# Editing a nanobody against a Flavobacterium DUF7674 protein

The target was a DUF7674 domain-containing protein from Flavobacterium, possibly just one domain of it. The site lay toward its C-terminus, where helices and loops presented several leucines among polar and charged residues.

Target sequence: MKTKIYEAIQQWIPDSKNWFDFPSTNDETINQYALLKSVARFCNEKMDSTDEEEAESAKEVIRVINMLYESGNQYTRNAIENEFFTELSTQENPASLKKHLSLLSKESKQGYLKTLLEN

Starting nanobody, 120 residues: ELQLVESGGGLVQAGGSLTVSCAASGRFSSDYVGGWSRQAPGKERELVAGIVWEGLTFYADTVKGRFTISRDNAKNTLYLQMNSLKPEDTAMYYCAARTFKSSSRRKFYWGQGTQVTVSG

Structure prediction before any mutation:
Amino acid sequence: MKTKIYEAIQQWIPDSKNWFDFPSTNDETINQYALLKSVARFCNEKMDSTDEEEAESAKEVIRVINMLYESGNQYTRNAIENEFFTELSTQENPASLKKHLSLLSKESKQGYLKTLLEN
Amino acid sequence: ELQLVESGGGLVQAGGSLTVSCAASGRFSSDYVGGWSRQAPGKERELVAGIVWEGLTFYADTVKGRFTISRDNAKNTLYLQMNSLKPEDTAMYYCAARTFKSSSRRKFYWGQGTQVTVSG
């Protein structure tokens, strides 16, 4: 079962078909949360790659997340915060944080900083 | 462990200004993100401002244009300058920090808070 987030990633990044594990449960909400977590792990693995194409693929994913966060409803923003931003933050260091902040839109940057500072 | 102590709160009239400070036992450097949150009676805690290295800042819409976050690395101090204060800004103000040092066991820190009361 495809989710709205899966379809957006595929539309904007056609080459992304094989980048993520996509769980195929009967629960669309669980599939969407698991996808967001996998997408964040992909970004964490690839952002610091010496392979320029791998690093660029992580940046493309961040740009799609920006669009979804800006244009999405509250459900989508909450899912991104709870699954994508939370997972992205687990391996942050000063260099990776600088890169992420440079790629996040104003709205996404606000949501990410909120996630980092709310605990 | 990083310890944060807020100060500078008090009573101020609407339209006035106030600066709250947060003294840190560790350095505010590229290894930390700093911020200010507030909690008013009967309301949820709200992140009002954040700052990272090199002066990249964030502000909640409710305070944008009126509040300015800054830091002084020589003094290990985070500041929130609050101008054009409104009664709605009355809250306990908390300094917050998130560390990204791999050697740190604790990632997130809060201070004890400083009360800001805007009358009138």
């Amino acid at each position: 079962m495809k989710t709205k987030i899966y379809e957006a990633i595929q539309q904007w990044i056609p080459d992304s078909k094989n980048w993520f594990d996509f769980p195929s449960t009967n629960d669309e909400t669980i599939n969407q949360y698991a996808l967001l977590k996998s997408v964040a792990r992909f970004c964490n693995e690839k952002m610091d790659s010496t392979d320029e194409e791998e690093a660029e693929s992580a940046k493309e994913v961040i740009r799609v997340i920006n669009m979804l966060y800006e244009s999405g409803n509250q459900y989508t923003r909450n899912a991104i915060e709870n699954e994508f931003f939370t997972e992205l933050s687990t391996q942050e260091n000063p260099a990776s944080l600088k890169k992420h902040l440079s790629l996040l839109s104003k709205e996404s940057k606000q949501g990410y900083l909120k996630t980092l500072l709310e605990n | 462990e990083l310890q944060l102590v807020e100060s500078g709160g008090g009573l101020v009239q609407a339209g006035g200004s106030l600066t709250v400070s947060c003294a840190a036992s560790g350095r505010f450097s590229s290894d930390y993100v700093g911020g200010w949150s507030r909690q008013a009676p009967g309301k949820e805690r709200e992140l009002v401002a954040g700052i990272v290295w090199e002066g990249l800042t964030f502000y909640a819409d409710t305070v944008k244009g009126r509040f300015t976050i800054s830091r002084d690395n020589a003094k290990n101090t985070l500041y929130l300058q609050m101008n054009s204060l409104k009664p709605e800004d009355t809250a306990m103000y908390y300094c917050a920090a998130r560390t990204f040092k791999s050697s740190s066991r604790r990632k997130f820190y809060w201070g004890q808070g400083t009360q800001v009361t805007v009358s009138g």

Every structure, and every verdict on whether an edit helped, hurt or preserved binding, was computed rather than measured. Numbering is sequential along each chain and follows no antibody scheme. Residues belong to the binder unless marked as the target's, and each variant was compared with its parent, the best design up to that point.

## V to M at position 33, G to F at 34, F to R at 100

Honestly, this triple edit looked like a large step backward in predicted binding. In the parent, CDR1 residues V33 and G34 met target L117, the glycine only faintly, while F100 in CDR3 lay against target E92, N93, L97 and L116. The variant could not be placed reliably, and no single edit could be blamed.

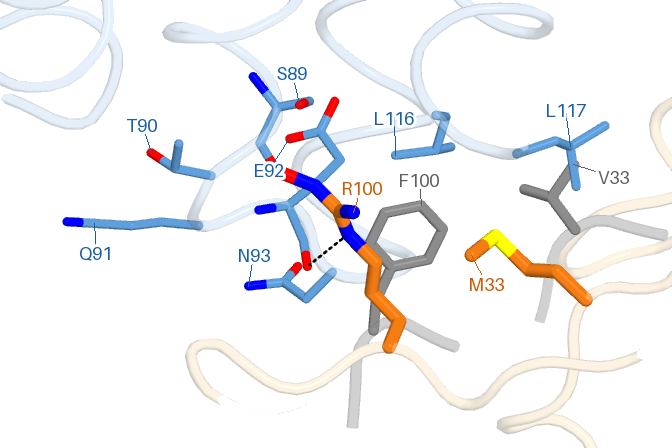
F to R at position 100 and V to M at 33 near target E92, N93 and L117, with old side chains gray, new ones orange and target residues blue. Only one of the repeated predictions is pictured each time, with dashes for its possible hydrogen bonds; the text goes by what most predictions agree on, which may be fewer bonds.

## G to L at position 50

Relative to the parent, G to L at position 50 made a far poorer predicted binder. This CDR2 glycine had grazed target L117, and with leucine no dependable binding arrangement emerged. There was probably too little room for a bulky side chain.

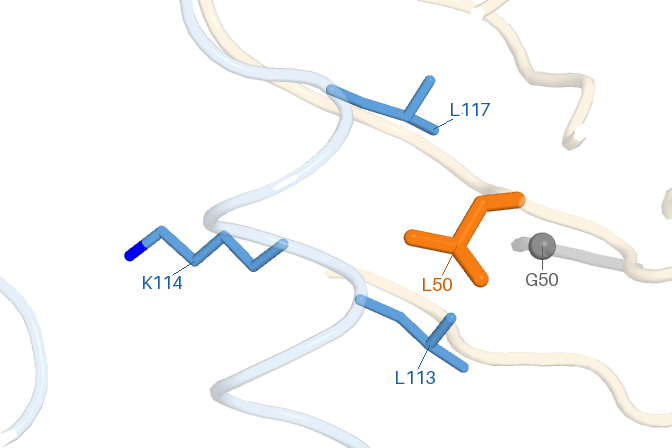
G to L at position 50, beside target L113, K114 and L117.

## F to A at position 100

With F to A at position 100, the binder was predicted to underperform the parent badly, and its placement became uncertain. Alanine removed the ring that had spanned target E92, N93, L97 and L116, suggesting that this broad surface anchored CDR3.

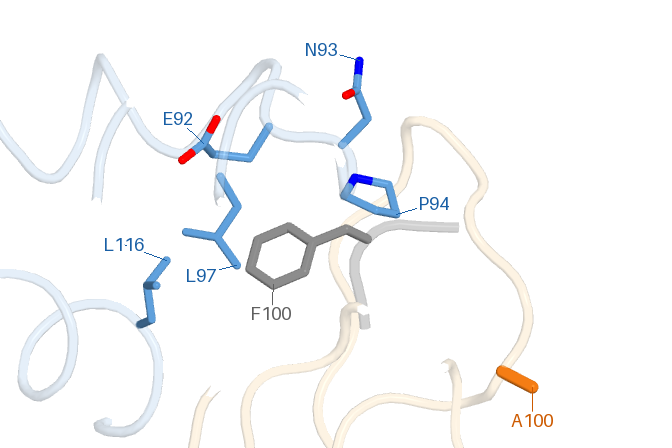
F to A at position 100, laid onto the parent's pose near target E92, N93, L97 and L116.

## G to L at position 34, F to Y at 58, R to L at 98

These edits together looked like a large improvement in predicted binding, and the variant became the parent. L34, like the glycine, only brushed target L117. In CDR2, Y58 kept target L113 and exchanged target Q110 for K114. In CDR3, L98 stayed against target L116 but gave up arginine's hydrogen bond to its backbone.

Elsewhere, V33 gained target L113, framework L47 gained target E118, and W53 gained target L101, while V52 lost target L101 and F100 lost target L116. Leucine at 98 may have suited the nonpolar patch better than a charge, and L34 may have steadied CDR1, but the contributions could not be separated.

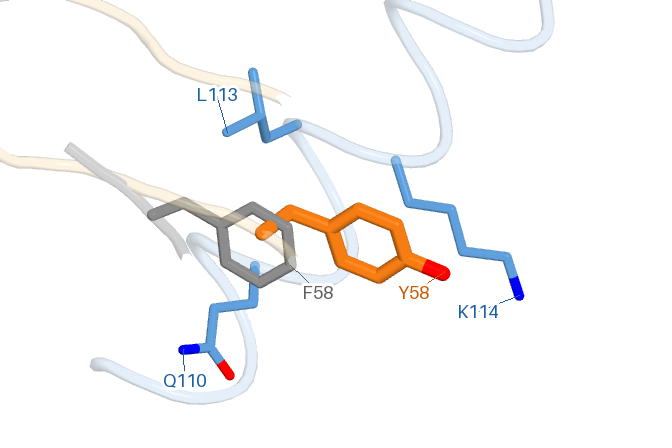
F to Y at position 58, beside target Q110, L113 and K114.

## D to E at position 31, L to I at 98, F to L at 108

Relative to the new parent, this combination made a much poorer predicted binder. E31 in CDR1 still met target P94, and L108 in CDR3 still met target L117 and N119. However, I98 only skimmed target L116 and L117, and F100 traded target N93 for L116. Isoleucine's branching near the backbone may have loosened the fit, though the other edits could also have contributed.

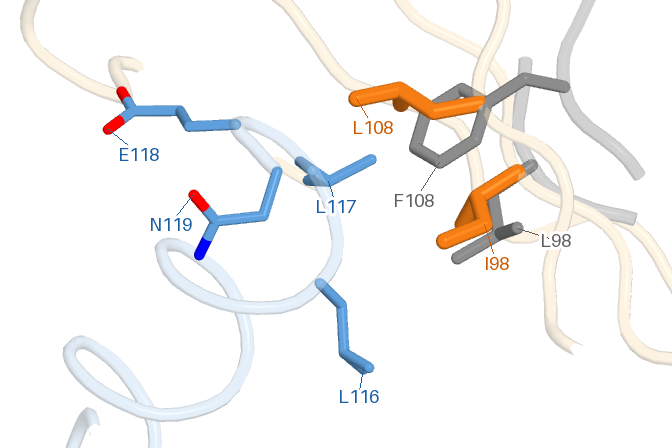
F to L at position 108 and L to I at 98, near target L116 through N119.

## F to K at position 108

With F to K at position 108, the binder roughly matched the parent in predicted binding, and the edit was not kept. The ring's contact with target L117 and N119 gave way to hydrogen bonds with their backbone, which plausibly compensated. V33 also lost target L113, suggesting that this contact was dispensable.

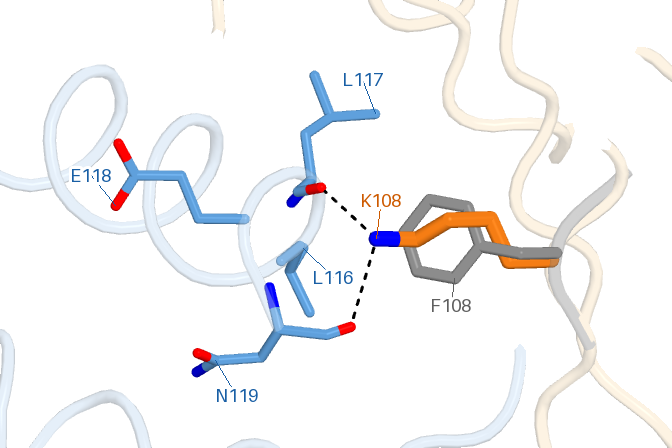
F to K at position 108, beside target L117, E118 and N119.

## D to S at position 31, G to S at 50, F to M at 100

This trio looked like a major setback for predicted binding. S31 lost target P94, while S50 remained at the fringe of target L113 and L117. M100 held target N93 but let go of target E92 and L97. Y32 picked up contacts with target E92, P94 and L97, apparently without making up the difference. Losing the ring at 100 was a plausible cause, though it was not isolated here.

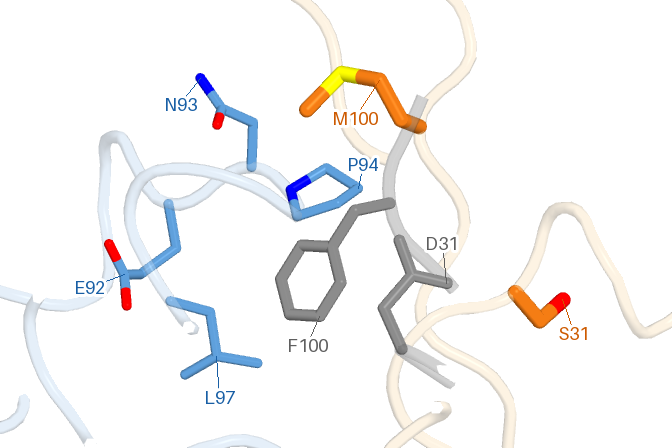
F to M at position 100 and D to S at 31, near target E92, N93, P94 and L97.

## G to W at position 35

Compared with the parent, G to W at position 35 made a far weaker binder in the prediction. The CDR1 tryptophan pressed against target L117, which glycine had hardly reached, but Y58 lost target L113 and K114. The added bulk seemed to buy local contact at the expense of the neighbouring interface.

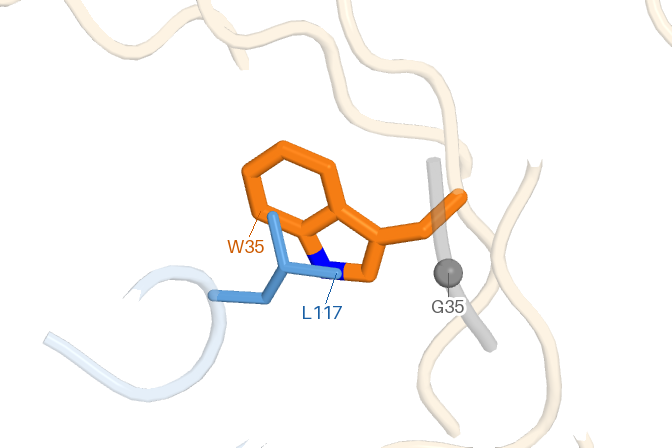
G to W at position 35, beside target L117.

## V to P at position 33

With V to P at position 33, the binder was predicted to do about as well as the parent, which stayed in place. Proline kept target L117 and reached target L97 instead of L113. Both side chains are compact and nonpolar, which probably explained the tolerance.

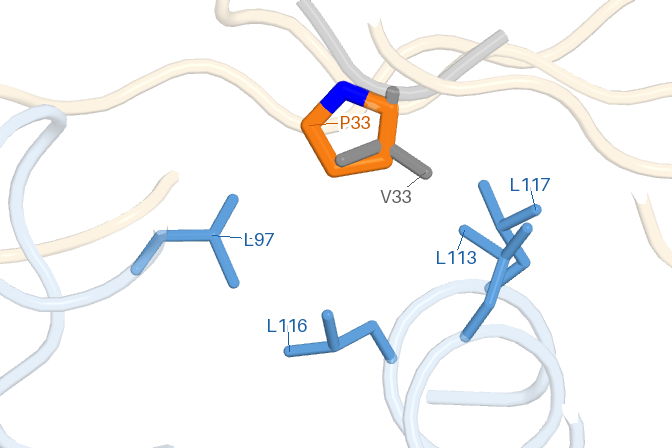
V to P at position 33, among target L97, L113, L116 and L117.

## F to L at position 108

On its own, F to L at position 108 looked like a step backward in predicted binding. Leucine retained target L117 but lost target N119, and L56 in CDR2 lost target L101 and K109. Leucine may have offered neither the ring's reach nor lysine's compensating hydrogen bonds.

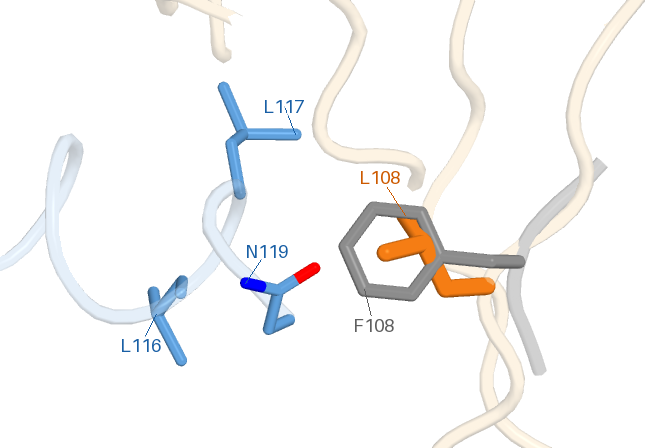
F to L at position 108, beside target L116, L117 and N119.

## L to I at position 34

Relative to the parent, L to I at position 34 made a much poorer predicted binder. Both isomers only grazed target L117, and V33's loss of target L113 had been tolerated before, so the contacts did not explain the drop. Side-chain shape may have mattered within the nanobody itself.

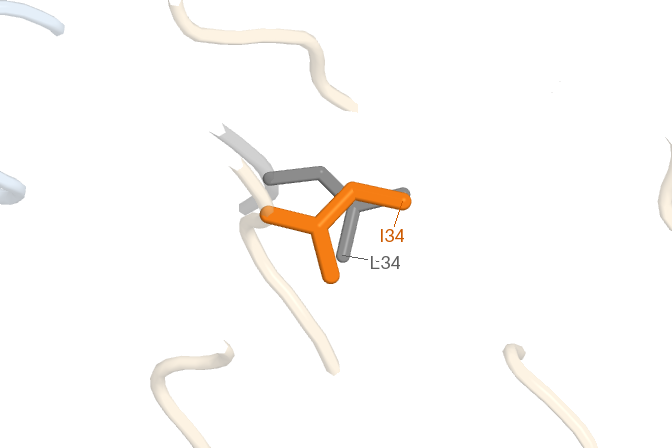
L to I at position 34, with no target residue close enough to draw.

## F to I at position 100

With F to I at position 100, the binder fell far short of the parent in predicted binding. Yet isoleucine kept target E92, N93 and L97 and added target L116, so the contacts offered little explanation. A flat aromatic face probably fitted here in a way that a branched chain could not.

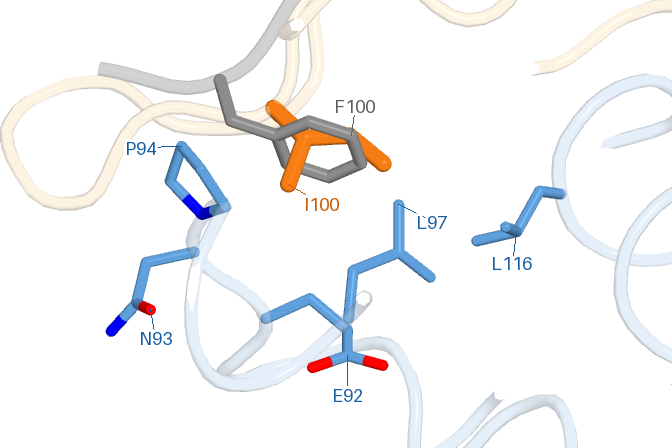
F to I at position 100, among target E92, N93, L97 and L116.

## F to A at position 108

Honestly, F to A at position 108 looked like a large loss of predicted binding. Alanine made no lasting contact where the ring had met target L117 and N119. The binder shifted, and Y58 lost target K114. Holding the target's C-terminal end apparently helped orient the whole nanobody.

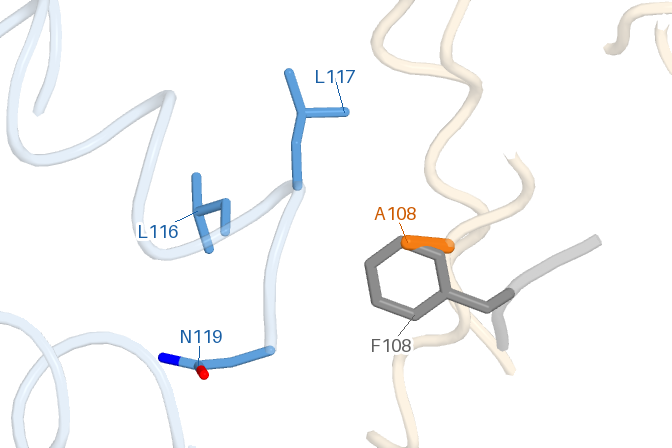
F to A at position 108, near target L116, L117 and N119.

## W to F at position 53

Relative to the parent, W to F at position 53 made a better predicted binder, and the edit was carried forward. This CDR2 ring kept target K98 and L101 and also reached target L97. The smaller, wholly nonpolar ring may have settled more neatly among the leucines and the lysine's hydrocarbon stem.

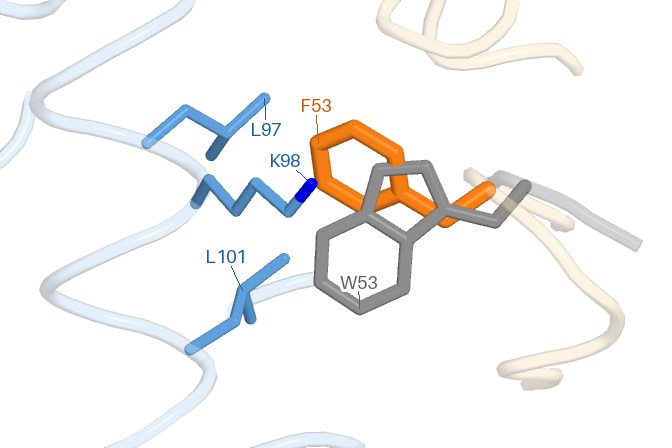
W to F at position 53, beside target L97, K98 and L101.

## V to E at position 33, G to S at 50, F to L at 108

With these edits in place, the binder was predicted to underperform its parent by a wide margin. E33 still lay against target L113 and L117, likely a costly setting for a charge. S50 stayed marginal, while L108 lost target N119 and scarcely reached target L117. R106 in CDR3 gained a hydrogen bond to the backbone of target S89. Leucine at 108 had already hurt alone, so glutamate could not take all the blame.

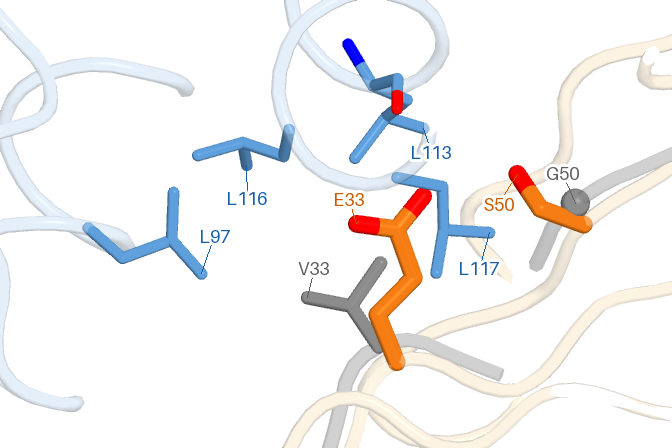
V to E at position 33 and G to S at 50, near target L97, L113, L116 and L117.

## T to V at position 99

T to V at position 99 looked like an improvement in predicted binding, and this variant became the parent. Neither residue contacted the target consistently, but F100 regained target L116, and R106 hydrogen-bonded to the backbone of target S89. Replacing a hydroxyl with a methyl may have acted indirectly by adjusting CDR3's shape.

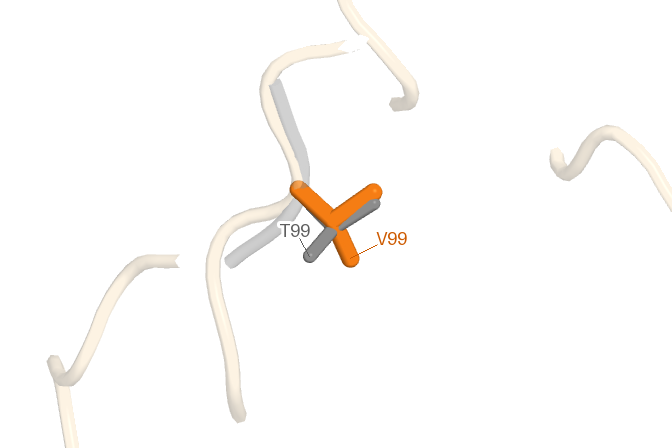
T to V at position 99, with no target residue close enough to draw.

## V to I at position 52, F to L at 53, S to D at 104

Relative to that parent, these edits made a poorer predicted binder. I52 in CDR2 added target L97 and L101 to its contact with target L113, but L53 lost target L97 and K98 and only brushed target L101. In CDR3, S104 had hydrogen-bonded to target N93 and the backbone of target Q91, whereas D104 merely grazed target T90. The losses at 53, 104 or both presumably outweighed any gain.

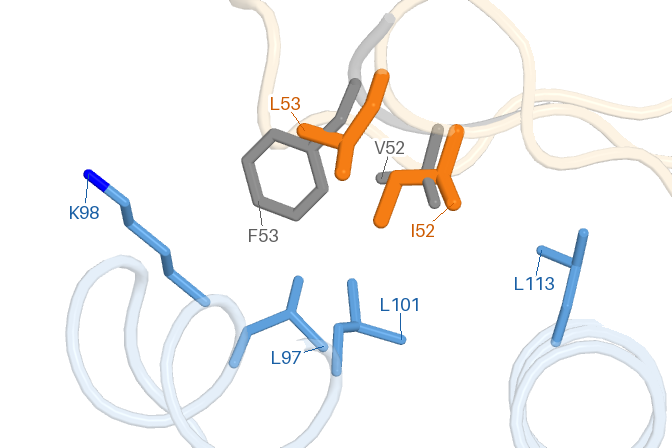
V to I at position 52 and F to L at 53, near target L97, K98, L101 and L113.

## The final design and what this target wants

The best design combined G to L at position 34, W to F at 53, F to Y at 58, R to L at 98 and T to V at 99. Its predicted binding was far better than the starting nanobody's, and its interface was modelled with confidence.

Final sequence: ELQLVESGGGLVQAGGSLTVSCAASGRFSSDYVLGWSRQAPGKERELVAGIVFEGLTYYADTVKGRFTISRDNAKNTLYLQMNSLKPEDTAMYYCAALVFKSSSRRKFYWGQGTQVTVSG

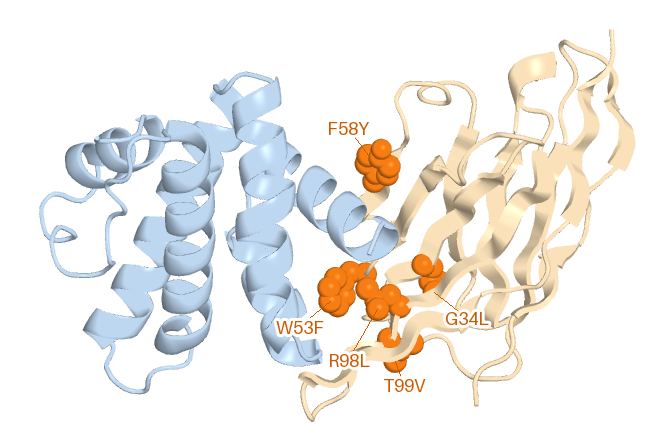
The final complex, with the target pale blue, the binder pale orange and side chains that differ from the start as orange spheres.

The predictions favored a closely fitted nonpolar cover over the target's leucines. Phenylalanine was preferred at 100, against target E92, N93, L97 and L116, and at 53, against target L97, K98 and L101. Position 108 needed to reach target L117 and N119, through either phenylalanine's ring or lysine's hydrogen bonds, while 33 accepted compact valine or proline. Y58 and L98 covered target L113 and L116, respectively, though their benefit appeared only together with L34. L47, V52 and L56 extended the cover, and S104 and R106 supplied hydrogen bonds at the polar rim.

Behind the interface, the predictions favored leucine at 34 and valine at 99. They argued against bulk at 35 and 50, isoleucine at 34, losing the ring at 100, alanine or leucine at 108 and, less certainly, a charge at 33. Touching more of the target did not by itself improve predicted binding, and side-chain shape seemed to matter even where there was little direct contact.